Designing a minibinder for a Bacillaceae MaoC-like domain-containing protein

How do you cover a greasy surface without stranding the polar groups scattered through it? This site on a MaoC-like domain-containing protein from Bacillaceae mixes leucines, methionines and tyrosines with charged side chains and backbone groups, spread over helices, loops and a strand. Burying nonpolar atoms is generally favorable, but a polar group that loses its water needs a new partner.

Target sequence: MCVRISRTLTITEEKIKQYAFLSGDFNQIHLDQKEAERYKFKEPIAHGMLTMGLTLEIASSFTEKGMRISTYEMQFIKPIFQNDLIYIVAKKKKQDYGSIYLEITGRKQNELVVRGELALERLSSIHFNNATKESGM

Starting binder, 76 residues: VLRFRRARVEIEAEDDGPPLADAIVLRVDGRLVVFARSFDAPQTVRVTVRDDDDDDDDEEVTAPLPANTVRIFAAQ

Predicted structure:
Amino acid sequence: MCVRISRTLTITEEKIKQYAFLSGDFNQIHLDQKEAERYKFKEPIAHGMLTMGLTLEIASSFTEKGMRISTYEMQFIKPIFQNDLIYIVAKKKKQDYGSIYLEITGRKQNELVVRGELALERLSSIHFNNATKESGM
Amino acid sequence: VLRFRRARVEIEAEDDGPPLADAIVLRVDGRLVVFARSFDAPQTVRVTVRDDDDDDDDEEVTAPLPANTVRIFAAQ
Repeated sequence: MCVRISRTLTITEEKIKQYAFLSGDFNQIHLDQKEAERYKFKEPIAHGMLTMGLTLEIASSFTEKGMRISTYEMQFIKPIFQNDLIYIVAKKKKQDYGSIYLEITGRKQNELVVRGELALERLSSIHFNNATKESGM
Repeated sequence: VLRFRRARVEIEAEDDGPPLADAIVLRVDGRLVVFARSFDAPQTVRVTVRDDDDDDDDEEVTAPLPANTVRIFAAQ
């Protein structure tokens, strides 16, 4: 059983546009250079929800048949710009009979940009979860 | 901090076998976006999202997934 997995992730402009179209989240801070600059970012930033979704592939290395996502929480520490190369590390923190708990970190040039906690549980169904979008706090 | 909890999502395999995939469903401005993740085998799954406040439609997405893959789908 793996204790730690690392992967690279690039959130391309194509993925950002695809997510905007699919989600309906066309906030221009993600799509327009001038709007990003108005908020003092050098480039458009990736949607937080897109970042969370794309990190799920790493979790598949820890899942067993019948494991489902129970909770997923992510802290957005620094902005991720389009085409940034992010090194994602998923580390198993704890496992008991019905649950696996993972810590997920993402780094850009050795600076921490995201940190998340993912719980997987043995469940027969998957529940929809309402996420609070946007951090900035 | 962005926090996600699963609620009111059902996954069924197209072939009526056990589901070999998982999904996160996110609502943004009334629109549903499904991030579906397959395990170590390919499978097409149906992801059903139920809305307690609107019983006219359950929203459903058919998600063909290669093994070990995350794909993004829009629910209509």

The structures and binding effects below are computed, so treat them as plausible estimates that no experiment has checked. Every replacement is in the binder, and each mutant is compared with the parent sequence, meaning the best design so far.

R3→Y/A21→V/V25→A scores below the parent sequence. Neither the starting binder nor this mutant, altered in strands 1 and 3, docks convincingly, so contacts cannot explain the loss.

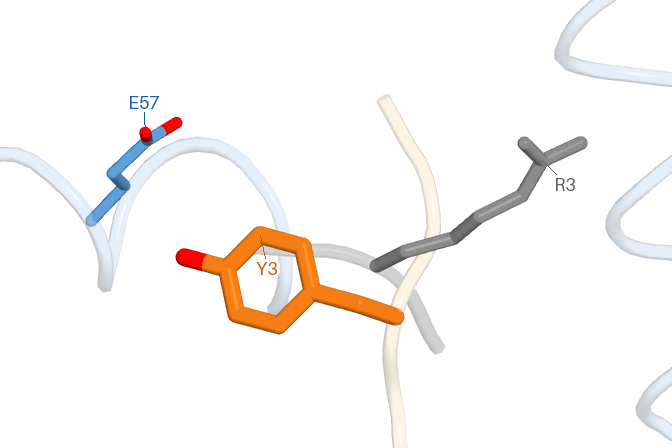
R3→Y near target E57, with the old binder overlaid on the new pose; close-ups show old side chains in gray, new ones in orange and target residues in blue. Dashes in these pictures mark polar contacts in a single prediction; a bond that most other predictions lack is treated as absent in the text.

A23→V gives a predicted loss. It adds a branched side chain to strand 3, but the binder's placement is still too uncertain to interpret.

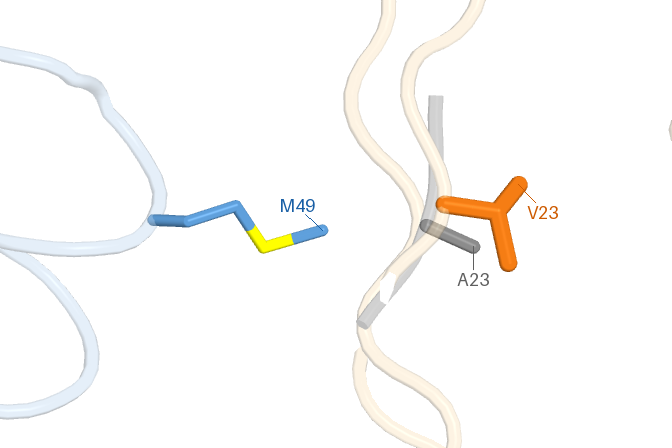
A23→V near target M49, with the old binder overlaid on the new pose.

R6→V/L26→M/R31→I/F73→L is expected to reduce affinity. Trading two arginines for hydrophobic residues makes the binder greasier without giving it a definite seat on the target.

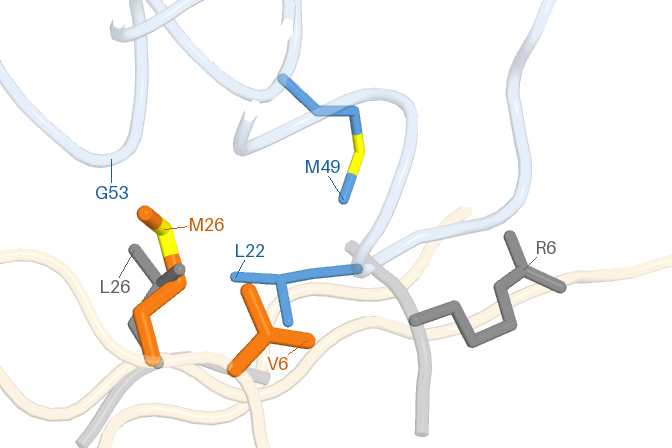
R6→V/L26→M near target L22, M49 and G53, with the old binder overlaid on the new pose.

A7→D/L26→H/D29→N brings a large predicted gain and becomes the parent sequence. The binder now has a defined position. Its H26, on strand 3, lies against target Y19 and M49 and hydrogen-bonds to that tyrosine, while its loop residue N29 hydrogen-bonds to the backbone of target S23 and G24. Binder D7 finds no lasting partner. Directional bonds may fix an orientation that leucine could not, though the three replacements are not tested separately.

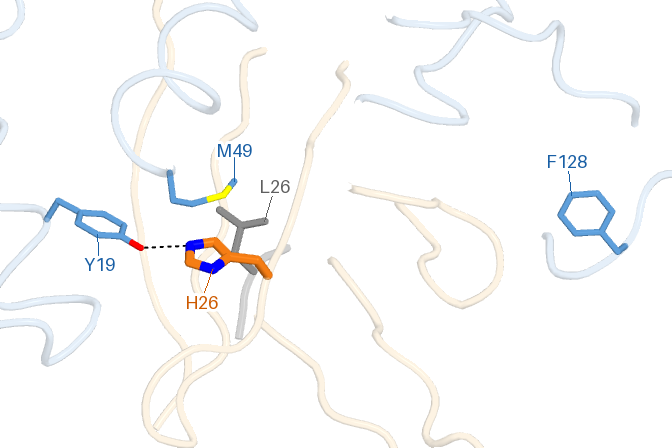
L26→H with target Y19, M49 and F128.

E10→H/R31→L/V33→F/I72→F scores far below the parent sequence. Binder L31 cannot make the arginine's hydrogen bonds to the backbone of target F21 and L22. Both phenylalanines touch more of the target, with F72 spreading from target L22 to Q18, Y19, L50 and L54, while binder position 10 stays uninvolved. The binder shifts, so the extra bulk may be displacing it.

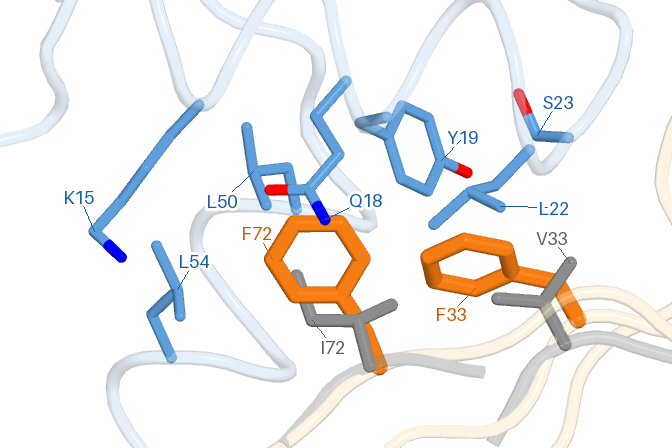
V33→F/I72→F with target Q18, Y19, L22, S23, L50 and L54.

With R31→S, predicted affinity is lower. Serine at this strand 4 position still meets target S23, but the bonds to the backbone of target F21 and L22 disappear. Arginine probably helps by reaching the carbonyl oxygens at the end of that helix.

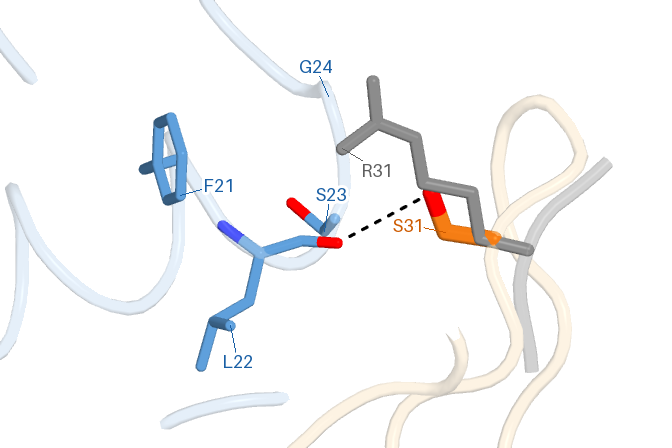
R31→S with target F21, L22, S23 and G24.

A23→V, on the current background, is expected to enhance affinity and is carried forward. Alanine only grazes target L56; valine also brushes target I69, and binder F39 gains contact with target S60. A subtly better fit may be responsible. The same replacement lost earlier, which suggests that it helps only once the binder is seated.

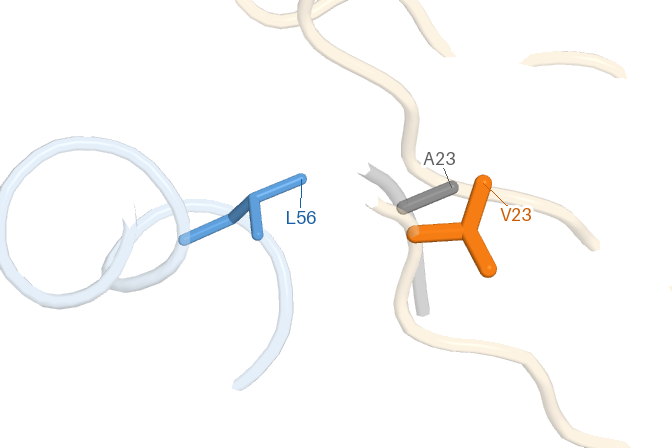
A23→V beside target L56.

P19→V/F35→L/F39→L/V70→A is predicted to be severely damaging, and no reliable docking remains. In the parent sequence, F35 covers target Y19, L50 and G53, F39 covers target S60, T63 and R68, and V70 covers target L54, L56 and E57. Shrinking all three may remove too much packing, although binder P19, whose backbone bonds to target R68, also changes.

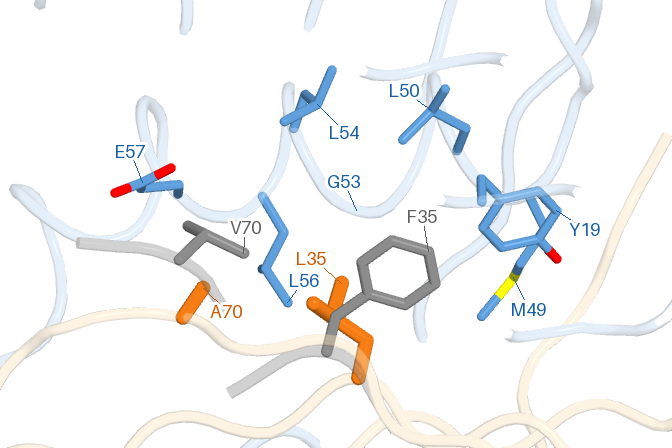
F35→L/V70→A with target Y19, L50, G53, L54, L56 and E57.

F39→A is predicted to be tolerated, scoring about level with the parent sequence, which stays. This loop position exchanges target S60, T63 and R68 for E64. Binder R37 swaps its hydrogen bond to target S60 for a salt bridge with target E57, while binder V1 and V70 lose target E73 and L56, respectively. The aromatic ring appears dispensable.

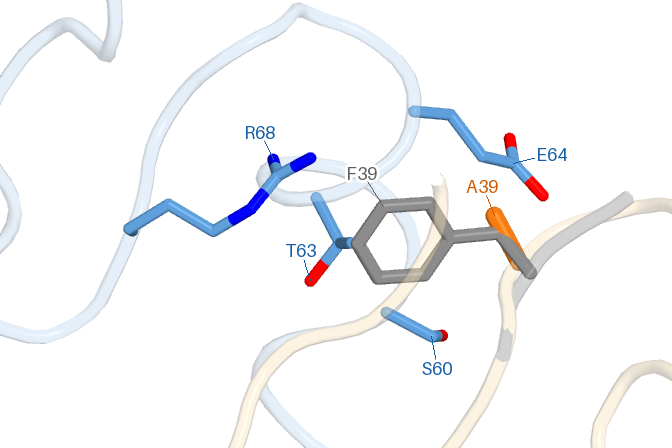
F39→A with target S60, T63, E64 and R68.

V28→A/R37→M/F39→A/D57→R scores above the parent sequence, and all four replacements are kept. Binder M37 lies along target L56, E57 and S60 as arginine did, minus the hydrogen bond. Binder A28 keeps target S23, A39 meets target T63 and E64, and R57 has no stable contact. Binder R5 also gains target T71 as V1 loses target E73. Methionine may suit the neighboring leucine better than a charged group does, but the credit cannot be assigned.

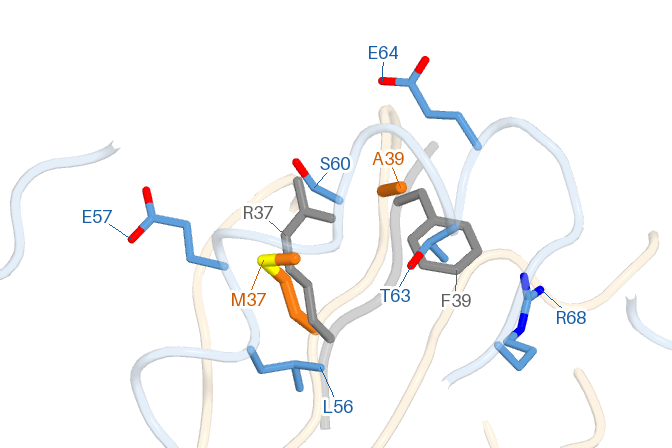
R37→M/F39→A with target L56, E57, S60, T63, E64 and R68.

F35→M produces a predicted loss. The ring on strand 4 spans target Y19, M49, L50 and G53, whereas methionine reaches only M49 and G53. Binder F4 also loses packing on target Y72, and A21 its backbone bond to target R68, though binder R6 gains a bond to target I69. A broad, flat side chain seems to cover this patch around glycine better than a flexible one.

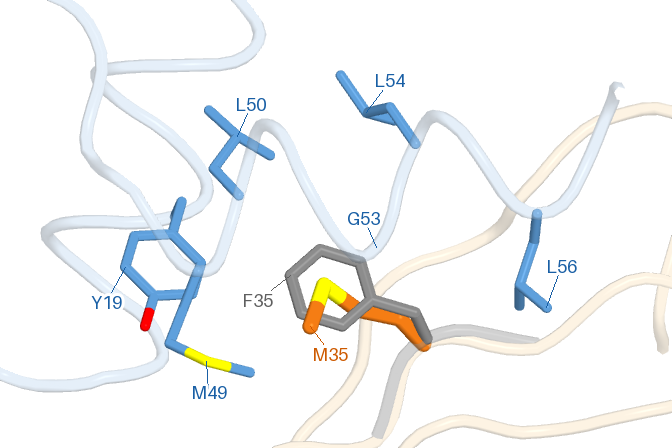
F35→M with target Y19, M49, L50 and G53.

For R5→D/A28→D/V33→H, predicted affinity is far lower, and the binder's position becomes uncertain. Previously, binder R5 touched target T71, A28 touched target S23, and V33 touched target Y19 and S23. Burying aspartate and histidine in place of small nonpolar residues could be costly, but no single cause is isolated.

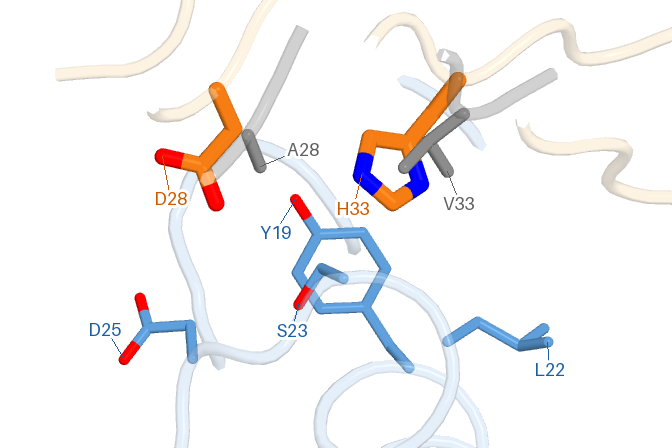
A28→D/V33→H overlaid on the earlier pose, with target Y19, L22, S23 and D25.

V23→L/I24→L/H26→R/A74→W is expected to reduce affinity sharply, leaving no credible complex. It alters binder I24, which sat against target L56, I69 and Y72, and removes the histidine bonded to target Y19. It also enlarges the residues facing target L56 and L22. Crowding and lost hydrogen bonding are both plausible causes.

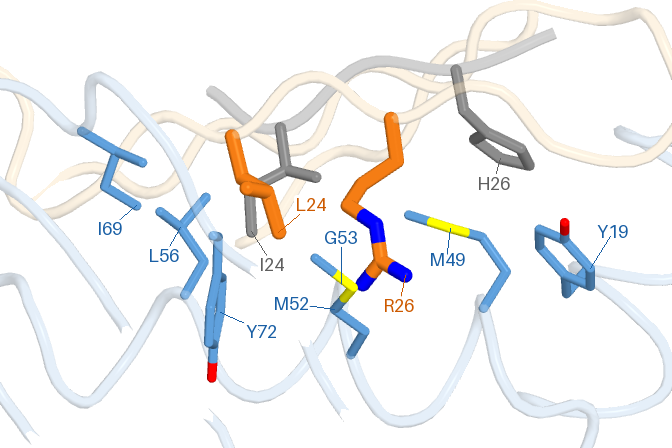
I24→L/H26→R overlaid on the earlier pose, with target Y19, M49, L56, I69 and Y72.

V1→N/R3→S/F4→H/P19→V causes a large predicted loss. The three altered N-terminal positions all disengage, giving up V1's contact with target Q75, R3's salt bridge to target E73, and F4's packing on target I69 and Y72, along with its backbone pairing. Binder V19 keeps the backbone bond to target R68, so the N-terminal changes look more likely to blame.

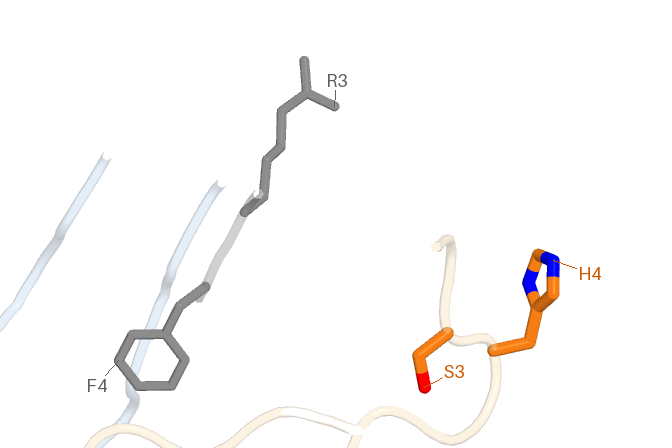
R3→S/F4→H, with the old binder overlaid on the new pose and no target residue near enough to draw.

F4→L alone scores far below the parent sequence. Its backbone still pairs with target Y72, but the side chain moves from target I69 and Y72 to M49 and M52. Along the same stretch, binder L2 loses target G48, R5 loses target T71, and R6 no longer pairs with target S70. The ring probably holds this strand in place, and a new contact between binder M37 and target A59 does not compensate.

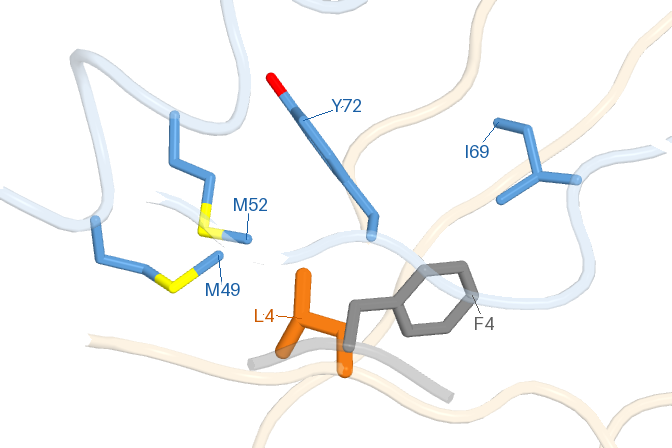
F4→L with target M49, M52, I69 and Y72.

R3→K/G17→L/R31→W is predicted to be highly damaging. Lysine preserves the salt bridge to target E73, and binder L17 stays off the target, though R5 loses target T71. Tryptophan only skims target L22 and S23 and lacks the arginine's hydrogen bonds. That echoes R31→S, although replacing a loop glycine could also strain the binder.

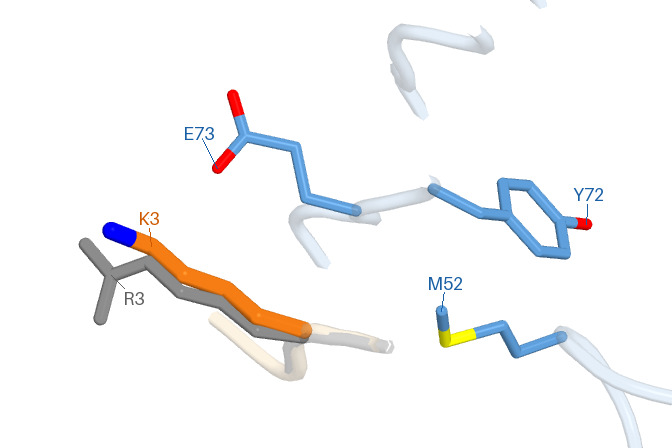
R3→K with target M52, Y72 and E73.

R3→Y/A21→S/F35→Y/V70→L gives a steep predicted loss, with no trustworthy placement. The charge that paired with target E73 is gone, a hydroxyl is added to the ring that covered target G53, and a larger residue replaces the valine beside target L54 and E57. Any of these might matter, as might the change at binder A21, whose backbone bonded to target R68.

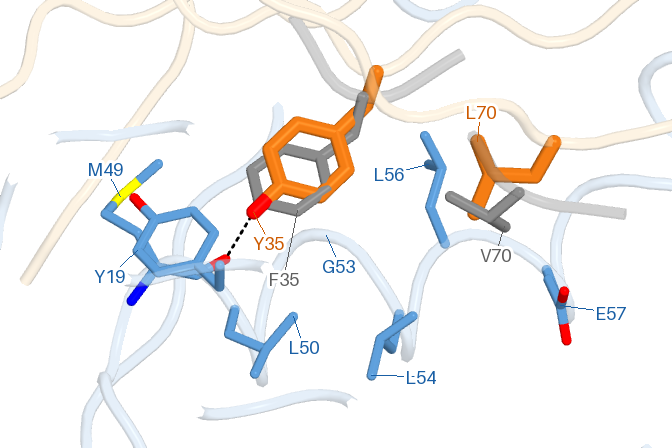
F35→Y/V70→L with target Y19, M49, L50, G53, L54 and E57.

With F4→L/L20→F/N68→E, predicted affinity is much lower. Binder L4 again leaves target I69 for M49 and M52, this time retaining Y72. Binder F20 settles against target T63, E64 and K65, but neighboring P19 loses its bond to target R68, and binder E68 merely brushes the like-charged target E57. Since F4→L fares badly alone, it may account for much of this.

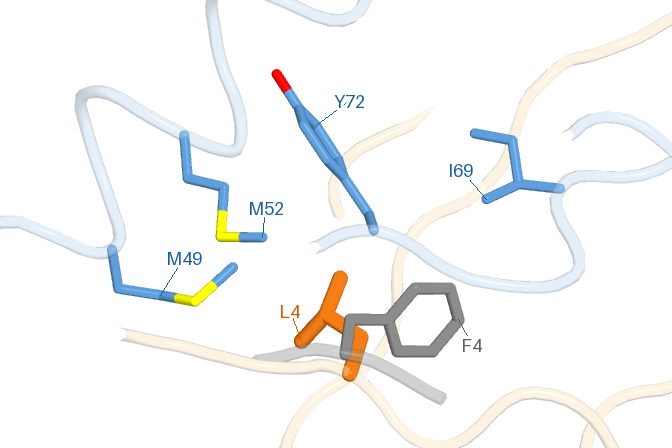
F4→L in the triple mutant, with target M49, M52, I69 and Y72.

H26→F is expected to reduce affinity greatly. Phenylalanine contacts target M49 and M52 but gives up both the packing and the hydrogen bond with target Y19. Binder A28 also slips off target S23, among other rearrangements. Histidine's polar ring seems to supply an anchor that a nonpolar ring cannot, consistent with the uncertain docking of the early leucine and methionine designs.

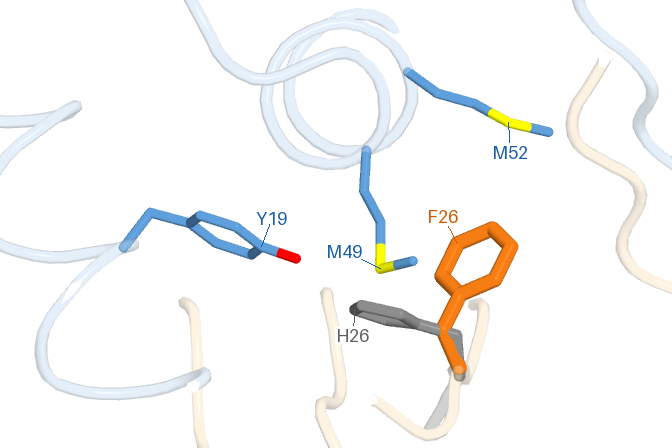
H26→F with target Y19, M49 and M52.

The best design overall carries A7→D/A23→V/L26→H/V28→A/D29→N/R37→M/F39→A/D57→R. It scores far above the start and has a confidently predicted interface.

Final sequence: VLRFRRDRVEIEAEDDGPPLADVIVHRANGRLVVFAMSADAPQTVRVTVRDDDDDDRDEEVTAPLPANTVRIFAAQ

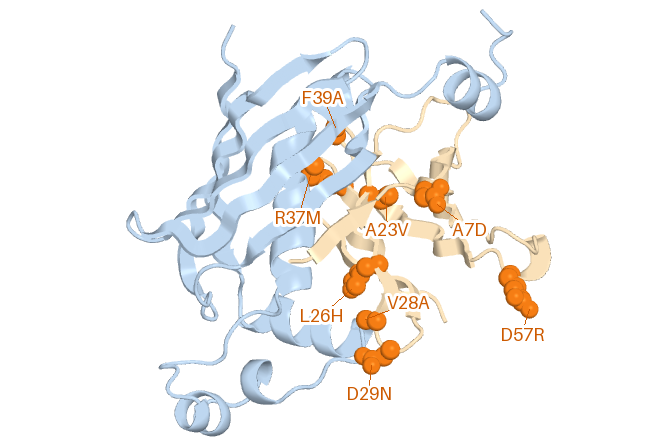
The final complex, with the target pale blue, the binder pale orange and side chains that differ from the start as orange spheres.

The predictions favor a binder whose N-terminal residues L2, F4 and R6 pair backbone to backbone with target M74, Y72 and S70, with R3 offering a positive charge to target E73. Single replacements support phenylalanine at binder positions 4 and 35, histidine at 26 to bond with target Y19, arginine at 31 to reach the backbone of target F21 and L22, and valine at 23 once the binder is docked. Less directly supported are binder N29 as a partner for the backbone of target S23 and G24, and nonpolar I24 and M37 over target L56. Binder position 39 can be small.

The predictions disfavor swapping either key phenylalanine for a nonaromatic side chain, or removing the hydrogen bonds at binder positions 26 and 31. Bulky or polar residues at binder positions 28, 33, 72 and 74 also deserve caution, though that evidence comes only from combined replacements. The favored surface has closely fitted hydrophobic packing with polar anchors along its edge.